# A nanobody against the protease Prp

The target was Prp, a ribosomal-processing cysteine protease from Lapidilactobacillus, and the binder was a nanobody.

Target sequence: MIQVVLHHEGDLTTPIDGYRIYGHANYAEKGQDIVCAAVSVLSVTITDELEAPIIESHSDNTLGVTQFKDCPENRVLINALEHGLRSIQRDYGGFIAVNDATGGW

Starting nanobody: QVQLQESGGGLVQSGGSLRLSCAASRNVDDFLSMGWYRQAPGNQRELVASISSNGDTEYVDSVKGRFTISRDIAENTVYLQMNSLNPEDTAVYYCKGALSFMGAGINYWGKGTQVTVSS

In silico complex, binder last:
């Protein structure tokens, strides 16, 4: 199962200020896993477009991104990331879990 | 942190050769692709050469037959051998690596190395 943590600076009404994505969907074999592919392309594209991100962790099955600039462009990108990940969870709920966090990660 | 460090740039006369190196802080096998881009003043950054994880190479037409991209997995380094240089090759050369996350690559860039070809 892919684990997603969307971190909020304050309470859950505040903007997302970081995210961590890790694990494997195990929906299909590597190279044929459409759940992994959807999460990968979405998160990589958004991360690559962010203004001034800190990529705190990165491997084939782990991505942690924090401290990106608080600007309108990044807010649009982060909203798209959240909506996309929750849409994937809605359709593939046994293979991805999206959770919100506050305070410590 | 993922880092790419270029070296080997400098001043060379027309017709000369240079070899650029890009040292990676991660195993070069972990990259989906690595490549060299260049940017001359007033121009957009353009692809020069790339090498994929399976060893396939691509070159811009203006450097075919003159430039060779290669990698050394043991040294975690990607090279650009530049032969028959001409003044139009003058640019800052950047190393780029696409590091995989679940099959898609996040792009990392080096700081660049200046190549100047005098006539």
């Amino acid at each position: 199962m892919i684990q997603v943590v969307l971190h909020h600076e304050g309470d859950l009404t505040t903007p997302i200020d970081g995210y961590r994505i890790y694990g494997h969907a195990n929906y299909a074999e590597k190279g044929q896993d459409i759940v992994c592919a959807a999460v990968s392309v979405l998160s990589v594209t958004i991360t690559d477009e962010l203004e001034a991100p800190i990529i705190e962790s990165h491997s084939d099955n782990t991505l942690g991104v924090t401290q990106f600039k608080d600007c309108p462009e990044n807010r649009v990108l982060i909203n798209a990331l959240e909506h996309g990940l929750r849409s994937i969870q809605r359709d593939y709920g046994g293979f991805i879990a999206v959770n919100d966090a506050t305070g410590g990660w | 942190q993922v880092q790419l460090q270029e070296s080997g740039g400098g001043l060379v006369q027309s017709g000369g050769s240079l070899r650029l190196s890009c040292a990676a802080s991660r195993n070069v096998d972990d990259f989906l692709s690595m490549g060299w881009y260049r940017q001359a003043p007033g121009n957009q950054r353009e692809l020069v050469a790339s090498i994929s994880s399976n060893g396939d190479t691509e070159y811009v037409d203006s450097v075919k037959g003159r430039f060779t991209i290669s990698r050394d997995i043991a040294e975690n380094t990607v090279y650009l051998q530049m032969n028959s240089l001409n003044p139009e090759d003058t640019a800052v050369y950047y190393c780029k690596g696409a590091l995989s996350f679940m099959g898609a690559g996040i792009n990392y860039w080096g700081k660049g190395t200046q190549v100047t070809v005098s006539s």

All structures and binding outcomes here were computed, not measured. Numbering is sequential along each chain and follows no antibody scheme.

The starting design engaged Prp mainly through CDR3. Its Phe101 nestled among the target's Ile21, Val44, Asn61, Thr62 and Leu63, while Met102, Ala104 and Ile106 lay along the target helix bearing Ser40, Val44 and Thr47. The binder's Arg26, Leu99, Ser100 and Tyr108 hydrogen-bonded to His58 on a target strand.

Each candidate carried swaps in the nanobody and was compared with the parent, the best design up to that point.

## Leu99Met, Phe101Leu and Gly105Glu

For this binder, Leu99Met, Phe101Leu and Gly105Glu were predicted to hinder binding severely. No reliable complex emerged. Shrinking Phe101 may have underfilled its pocket, and Glu105 may have brought charge near the target's nonpolar Val44, but the effects could not be separated.

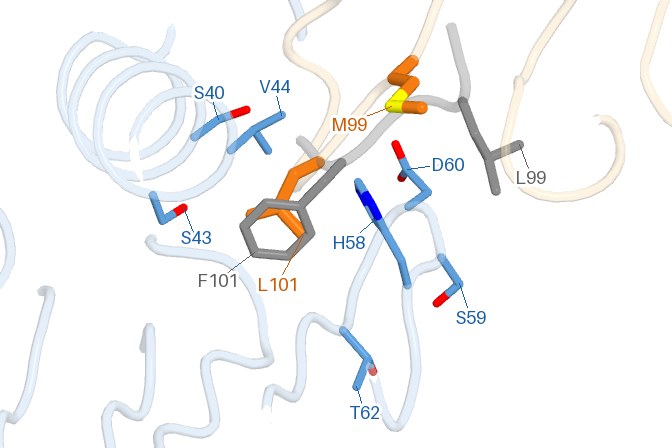
Phe101Leu and Leu99Met near target Ser40, Val44 and His58, with old side chains gray, new ones orange and target residues blue. Dashes in these pictures mark polar contacts in a single prediction; the text goes by what most predictions agree on, which may be fewer bonds.

## Ile106Leu

With Ile106Leu in place, predicted binding rose sharply. This CDR3 position kept its contacts with the target's Val44, Thr47 and His58, and traded Leu63 for Asp48. Leucine branches farther from the backbone and perhaps fitted the helix better, although the contacts hardly explained so large a gain. This candidate became the parent.

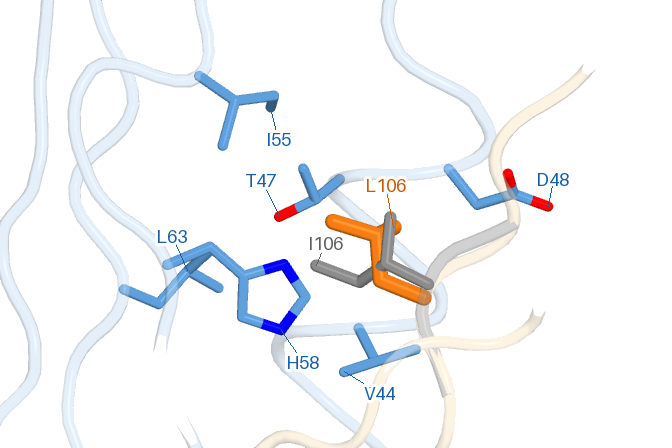
Ile106Leu beside target Val44, Thr47, Asp48 and His58.

## Phe101Leu, Ala104Glu, Gly105Thr and Leu106Val

The predicted effect of Phe101Leu, Ala104Glu, Gly105Thr and Leu106Val was much weaker binding. The model could not place the nanobody with confidence. Two hydrophobic side chains had shrunk, and a carboxylate had arrived where Ala104 met the target's Val41 and Val44. Any of these could have contributed.

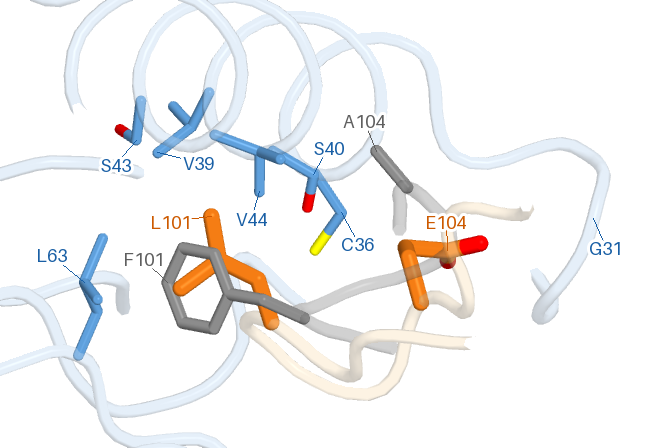
Phe101Leu and Ala104Glu near target Ser40, Ser43, Val44 and Leu63.

## Ala104Tyr

After Ala104Tyr, the binder showed a large predicted loss in affinity relative to the parent. Tyrosine still touched the target's Ser40 and Val41 but missed Val44. The pose shifted, and the binder's Leu99 and Met102 lost backbone hydrogen bonds to target His58 and Ser40, respectively. In this setting, the ring apparently could not fit without disturbing the loop.

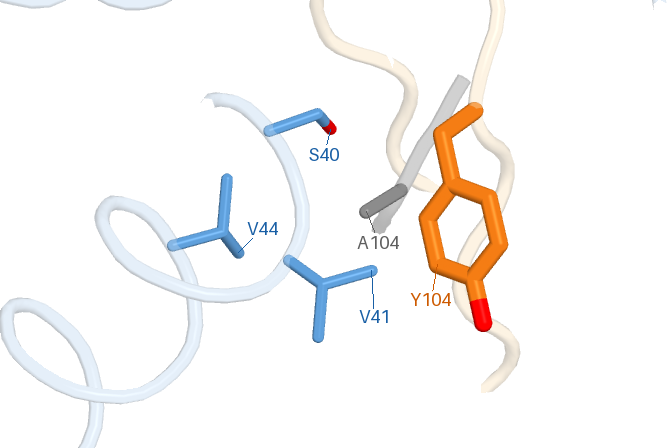
Ala104Tyr against target Ser40, Val41 and Val44.

## Phe31Tyr

For this binder, Phe31Tyr was predicted to be about neutral for binding. Neither ring at this CDR1 position made lasting contact with Prp, which probably left the added hydroxyl little to do. The parent was retained.

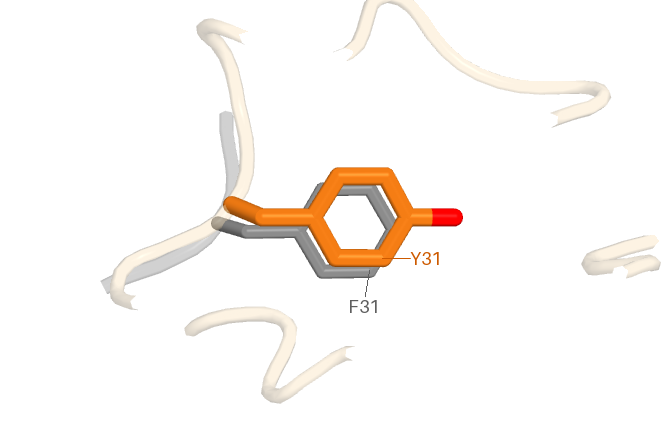
Phe31Tyr, with no target residue close enough to draw.

## Ser100Glu, Met102Gly and Leu106Ile

With Ser100Glu, Met102Gly and Leu106Ile in place, predicted binding fell steeply. No dependable pose remained. Ser100 had hydrogen-bonded to the target's Asp60, which glutamate might repel, and glycine could not replace methionine against target Ile2, Cys36 and Asn61. The candidate also undid the favorable leucine swap.

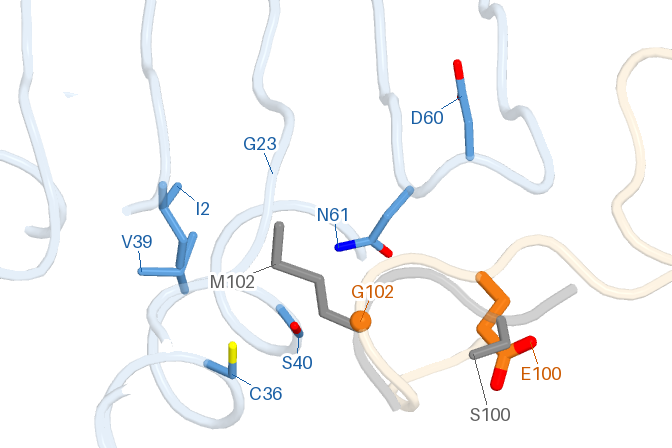
Met102Gly and Ser100Glu near target Ile2, Cys36, Asp60 and Asn61.

## Phe31Tyr, Leu99Trp, Gly103Leu and Ala104Tyr

The expected effect of Phe31Tyr, Leu99Trp, Gly103Leu and Ala104Tyr was stronger binding. The pose shifted. Where Leu99 had rested on the target's His58, tryptophan spanned Val44, Thr47, Ser57 and Leu63. Leu103 reached target Lys30, Cys36 and Ala37, which glycine had not. Tyr104 covered target Ser40, Val41 and Val44, and Tyr31 met target Ile55.

Alone, one tyrosine swap had been neutral and the other harmful, so their value seemed to depend on their neighbors. All four swaps passed into the new parent.

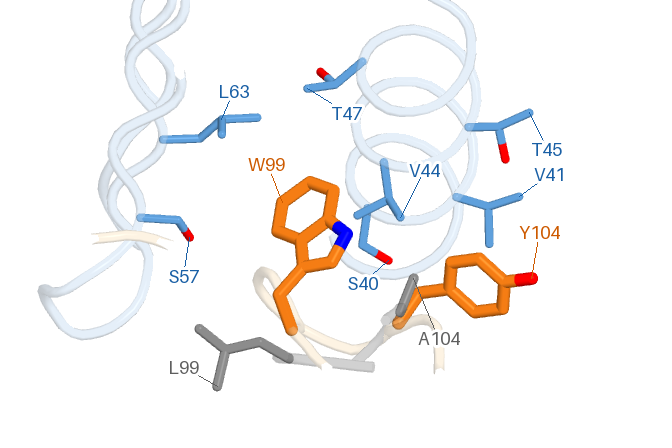
Ala104Tyr and Leu99Trp beside target Ser40, Val44, Thr47, Ser57 and Leu63.

## Trp99Leu

After Trp99Leu, the binder's expected affinity dropped far below the parent's. The model found no convincing pose. Leucine had served in the earlier arrangement, but the new one apparently needed the broad indole to bridge the target's helix at Val44 and its strand at Ser57.

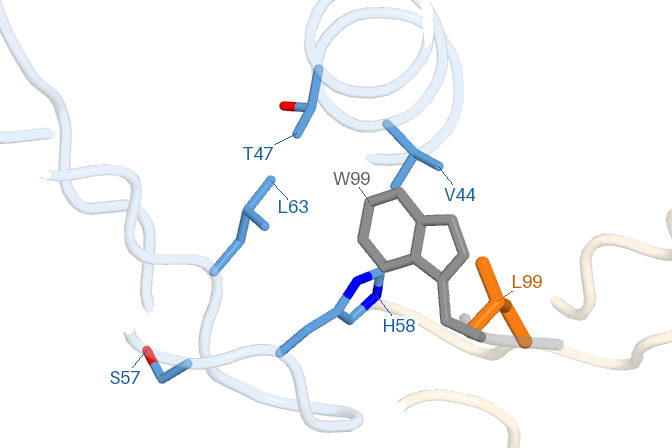
Trp99Leu among target Val44, Thr47, Ser57 and Leu63.

## Tyr104Leu

For this binder, Tyr104Leu was predicted to hinder binding. Leucine kept the contacts with target Val41 and Val44, but exchanged packing against Ser40 for a backbone hydrogen bond to it. The flat ring probably covered this stretch of helix more fully.

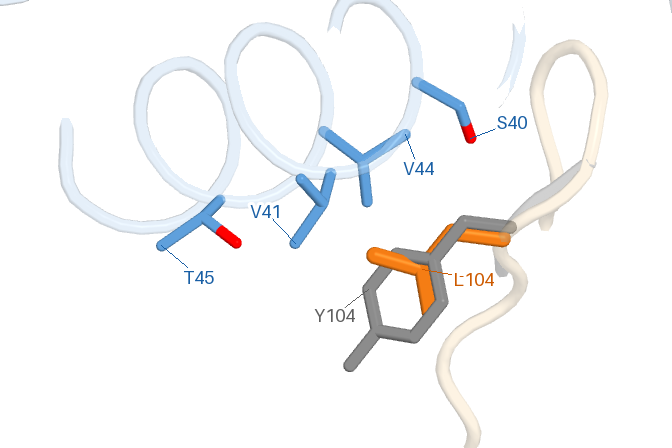
Tyr104Leu against target Ser40, Val41 and Val44.

## Trp99Leu, Met102Arg, Leu103Gly and Tyr104Ala

With Trp99Leu, Met102Arg, Leu103Gly and Tyr104Ala in place, modelled binding fell greatly. The pose moved, and Arg102 hydrogen-bonded to the backbone of target Gly23 and Asn61. However, Leu99 only grazed target His58, Gly103 gave up the patch around target Cys36, and Ala104 missed target Val41. The new polar bonds apparently could not repay the lost packing.

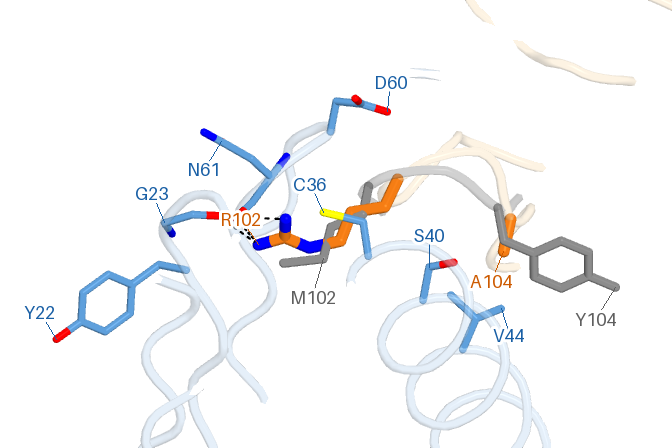
Met102Arg and Tyr104Ala near target Gly23, Ser40, Val44 and Asn61.

## Val28Ile, Asp30Glu and Asn54Gly

The predicted effect of Val28Ile, Asp30Glu and Asn54Gly was tighter binding. In CDR1, Asp30 had sat close to the like charge of target Glu56. The longer glutamate avoided that encounter, kept the backbone pairing with target Ser57 and added a hydrogen bond to target His58.

Binder positions 28 and 54 had no stable target contact before or after. Glu30 thus offered the readiest explanation, though it was not tested alone. All three swaps were carried forward.

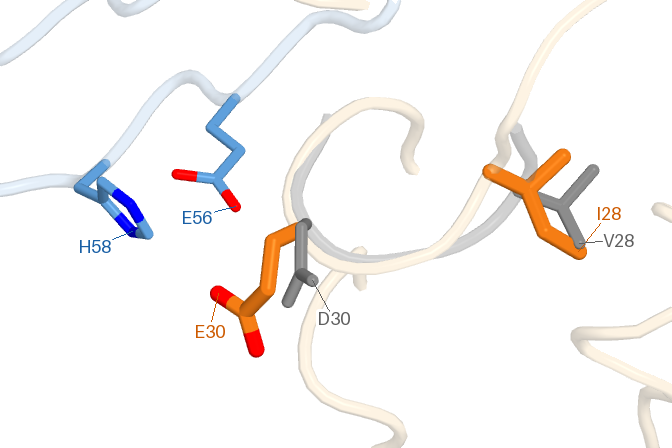
Asp30Glu and Val28Ile, shown with target Glu56 and His58.

## Asn27Gly

After Asn27Gly, the binder showed a predicted loss in affinity relative to the parent. Asparagine had leaned on target Ile54 and hydrogen-bonded to the backbone of target Ile55, and glycine did neither. The binder's Arg26 also lost its salt bridge to target Asp48, and Glu30 its bonds to target Ser57 and His58. Asn27 therefore seemed to steady CDR1 as a whole.

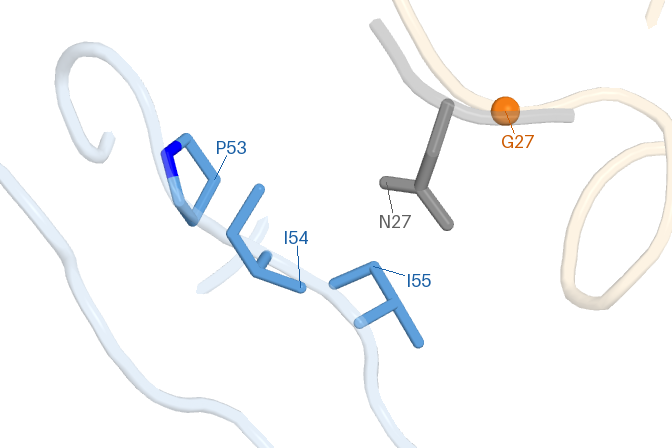
Asn27Gly beside target Pro53, Ile54 and Ile55.

## Tyr31Arg, Leu103Phe, Leu106Pro and Tyr108Arg

For this binder, Tyr31Arg, Leu103Phe, Leu106Pro and Tyr108Arg were predicted to hinder binding greatly. No trustworthy complex formed in the model. The replaced residues had touched target Ile55, the Cys36 patch, Val44 and Asp48, and proline may also have distorted CDR3. No single cause could be assigned.

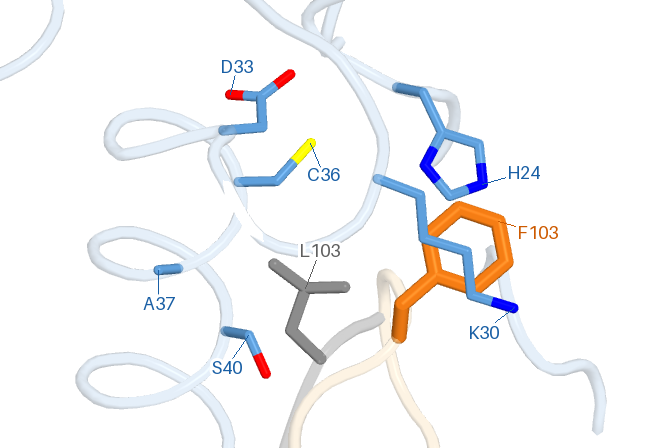
Leu103Phe near target Lys30, Cys36 and Ala37.

## Met102Asn

With Met102Asn in place, predicted binding fell sharply. The nanobody no longer had a well-defined pose. Methionine had packed against the target's Ile2 and Val39, and the shorter, polar asparagine was probably a poor match for those nonpolar side chains.

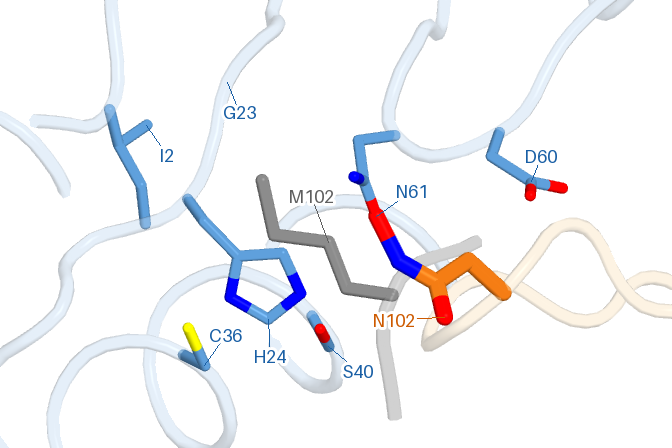
Met102Asn near target Ile2, Cys36, Ser40 and Asn61.

## Glu30Thr, Tyr104Leu and Leu106Pro

The expected effect of Glu30Thr, Tyr104Leu and Leu106Pro was far weaker binding. Thr30 hydrogen-bonded to the backbone of target Ile55 but lost His58. Leu104 no longer reached target Val44, and Pro106 kept Val44 but lost Asp48. Tyr104Leu had been unfavorable alone, and the other swaps may have deepened the loss.

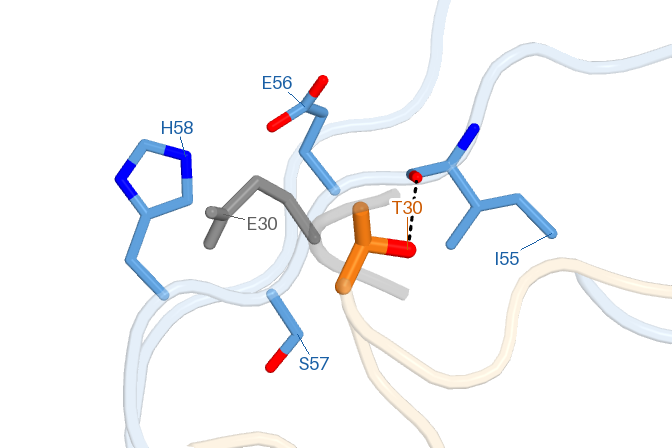
Glu30Thr alongside target Ile55, Glu56, Ser57 and His58.

## Tyr31Phe

After Tyr31Phe, the binder's computed affinity lay far below the parent's. Tyrosine had packed against target Ile55, whereas phenylalanine held no lasting contact. The binder's Arg26 and Asn27 also lost hydrogen bonds to the target backbone. A difference that had once been neutral now mattered, perhaps because CDR1 had settled against the target, though no bond from the hydroxyl to Prp explained it.

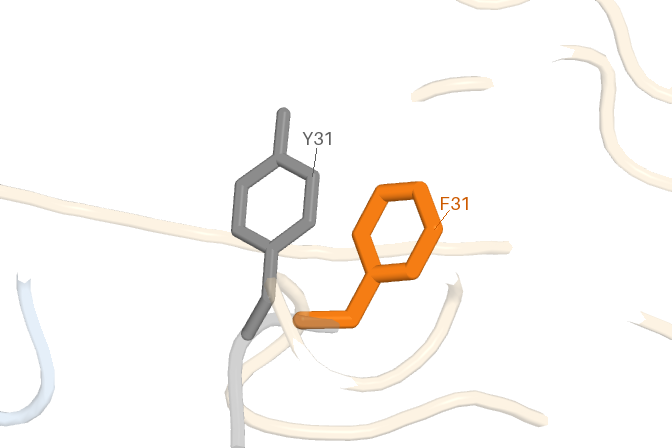
Tyr31Phe, with the old binder laid onto the new pose and no target residue close enough to draw.

## Leu103Phe, Tyr104Gln and Tyr108Phe

For this binder, Leu103Phe, Tyr104Gln and Tyr108Phe were predicted to hinder binding strongly. The model gave no credible placement. Phe108 lacked the hydroxyl for bonding to target Asp48, Gln104 offered a polar amide to the target's valines, and Phe103 may have crowded target Cys36. Their individual shares remained unknown.

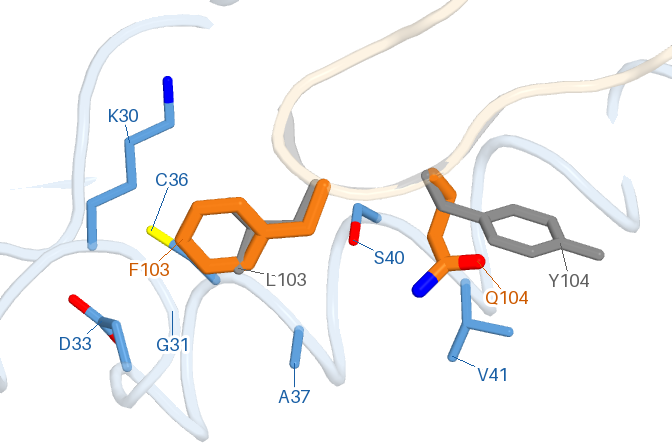
Leu103Phe and Tyr104Gln near target Lys30, Cys36, Ala37, Ser40 and Val41.

## The resulting design

The best design carried Val28Ile, Asp30Glu, Phe31Tyr, Asn54Gly, Leu99Trp, Gly103Leu, Ala104Tyr and Ile106Leu. It was predicted to bind far better than the starting nanobody, with a confidently modelled interface.

Final sequence: QVQLQESGGGLVQSGGSLRLSCAASRNIDEYLSMGWYRQAPGNQRELVASISSGGDTEYVDSVKGRFTISRDIAENTVYLQMNSLNPEDTAVYYCKGAWSFMLYGLNYWGKGTQVTVSS

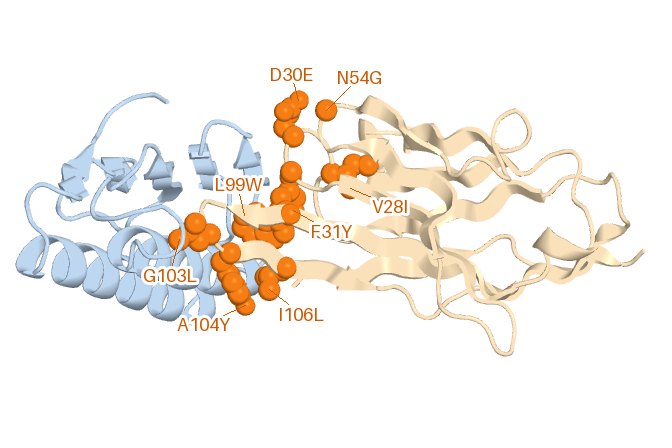
The final complex, with the target pale blue, the binder pale orange and side chains that differ from the start as orange spheres.

## What Prp asks of a binder

The predictions favored a hydrophobic CDR3 spread along the target helix from Cys36 to Asp48. Single swaps supported a broad aromatic at binder position 99, methionine over asparagine at 102, and leucine over isoleucine at 106. Tyrosine was favored at 104, but only in the remodelled loop. The binder's Phe101 filled the pocket by target Ile21 and Leu63, Leu103 covered target Cys36, and Tyr108 bonded to target Asp48, although these three were never varied alone.

In CDR1, the predictions favored Asn27 and Tyr31 against the target strand at Ile55. They were accompanied by Glu30, bonding to target Ser57 and His58, and Arg26, pairing with target Asp48.

The predictions argued against shrinking the large CDR3 side chains, putting polar groups on the nonpolar patches, or removing the CDR1 contacts. They also cautioned against assuming that a swap would behave the same way once its neighbors and the pose had changed.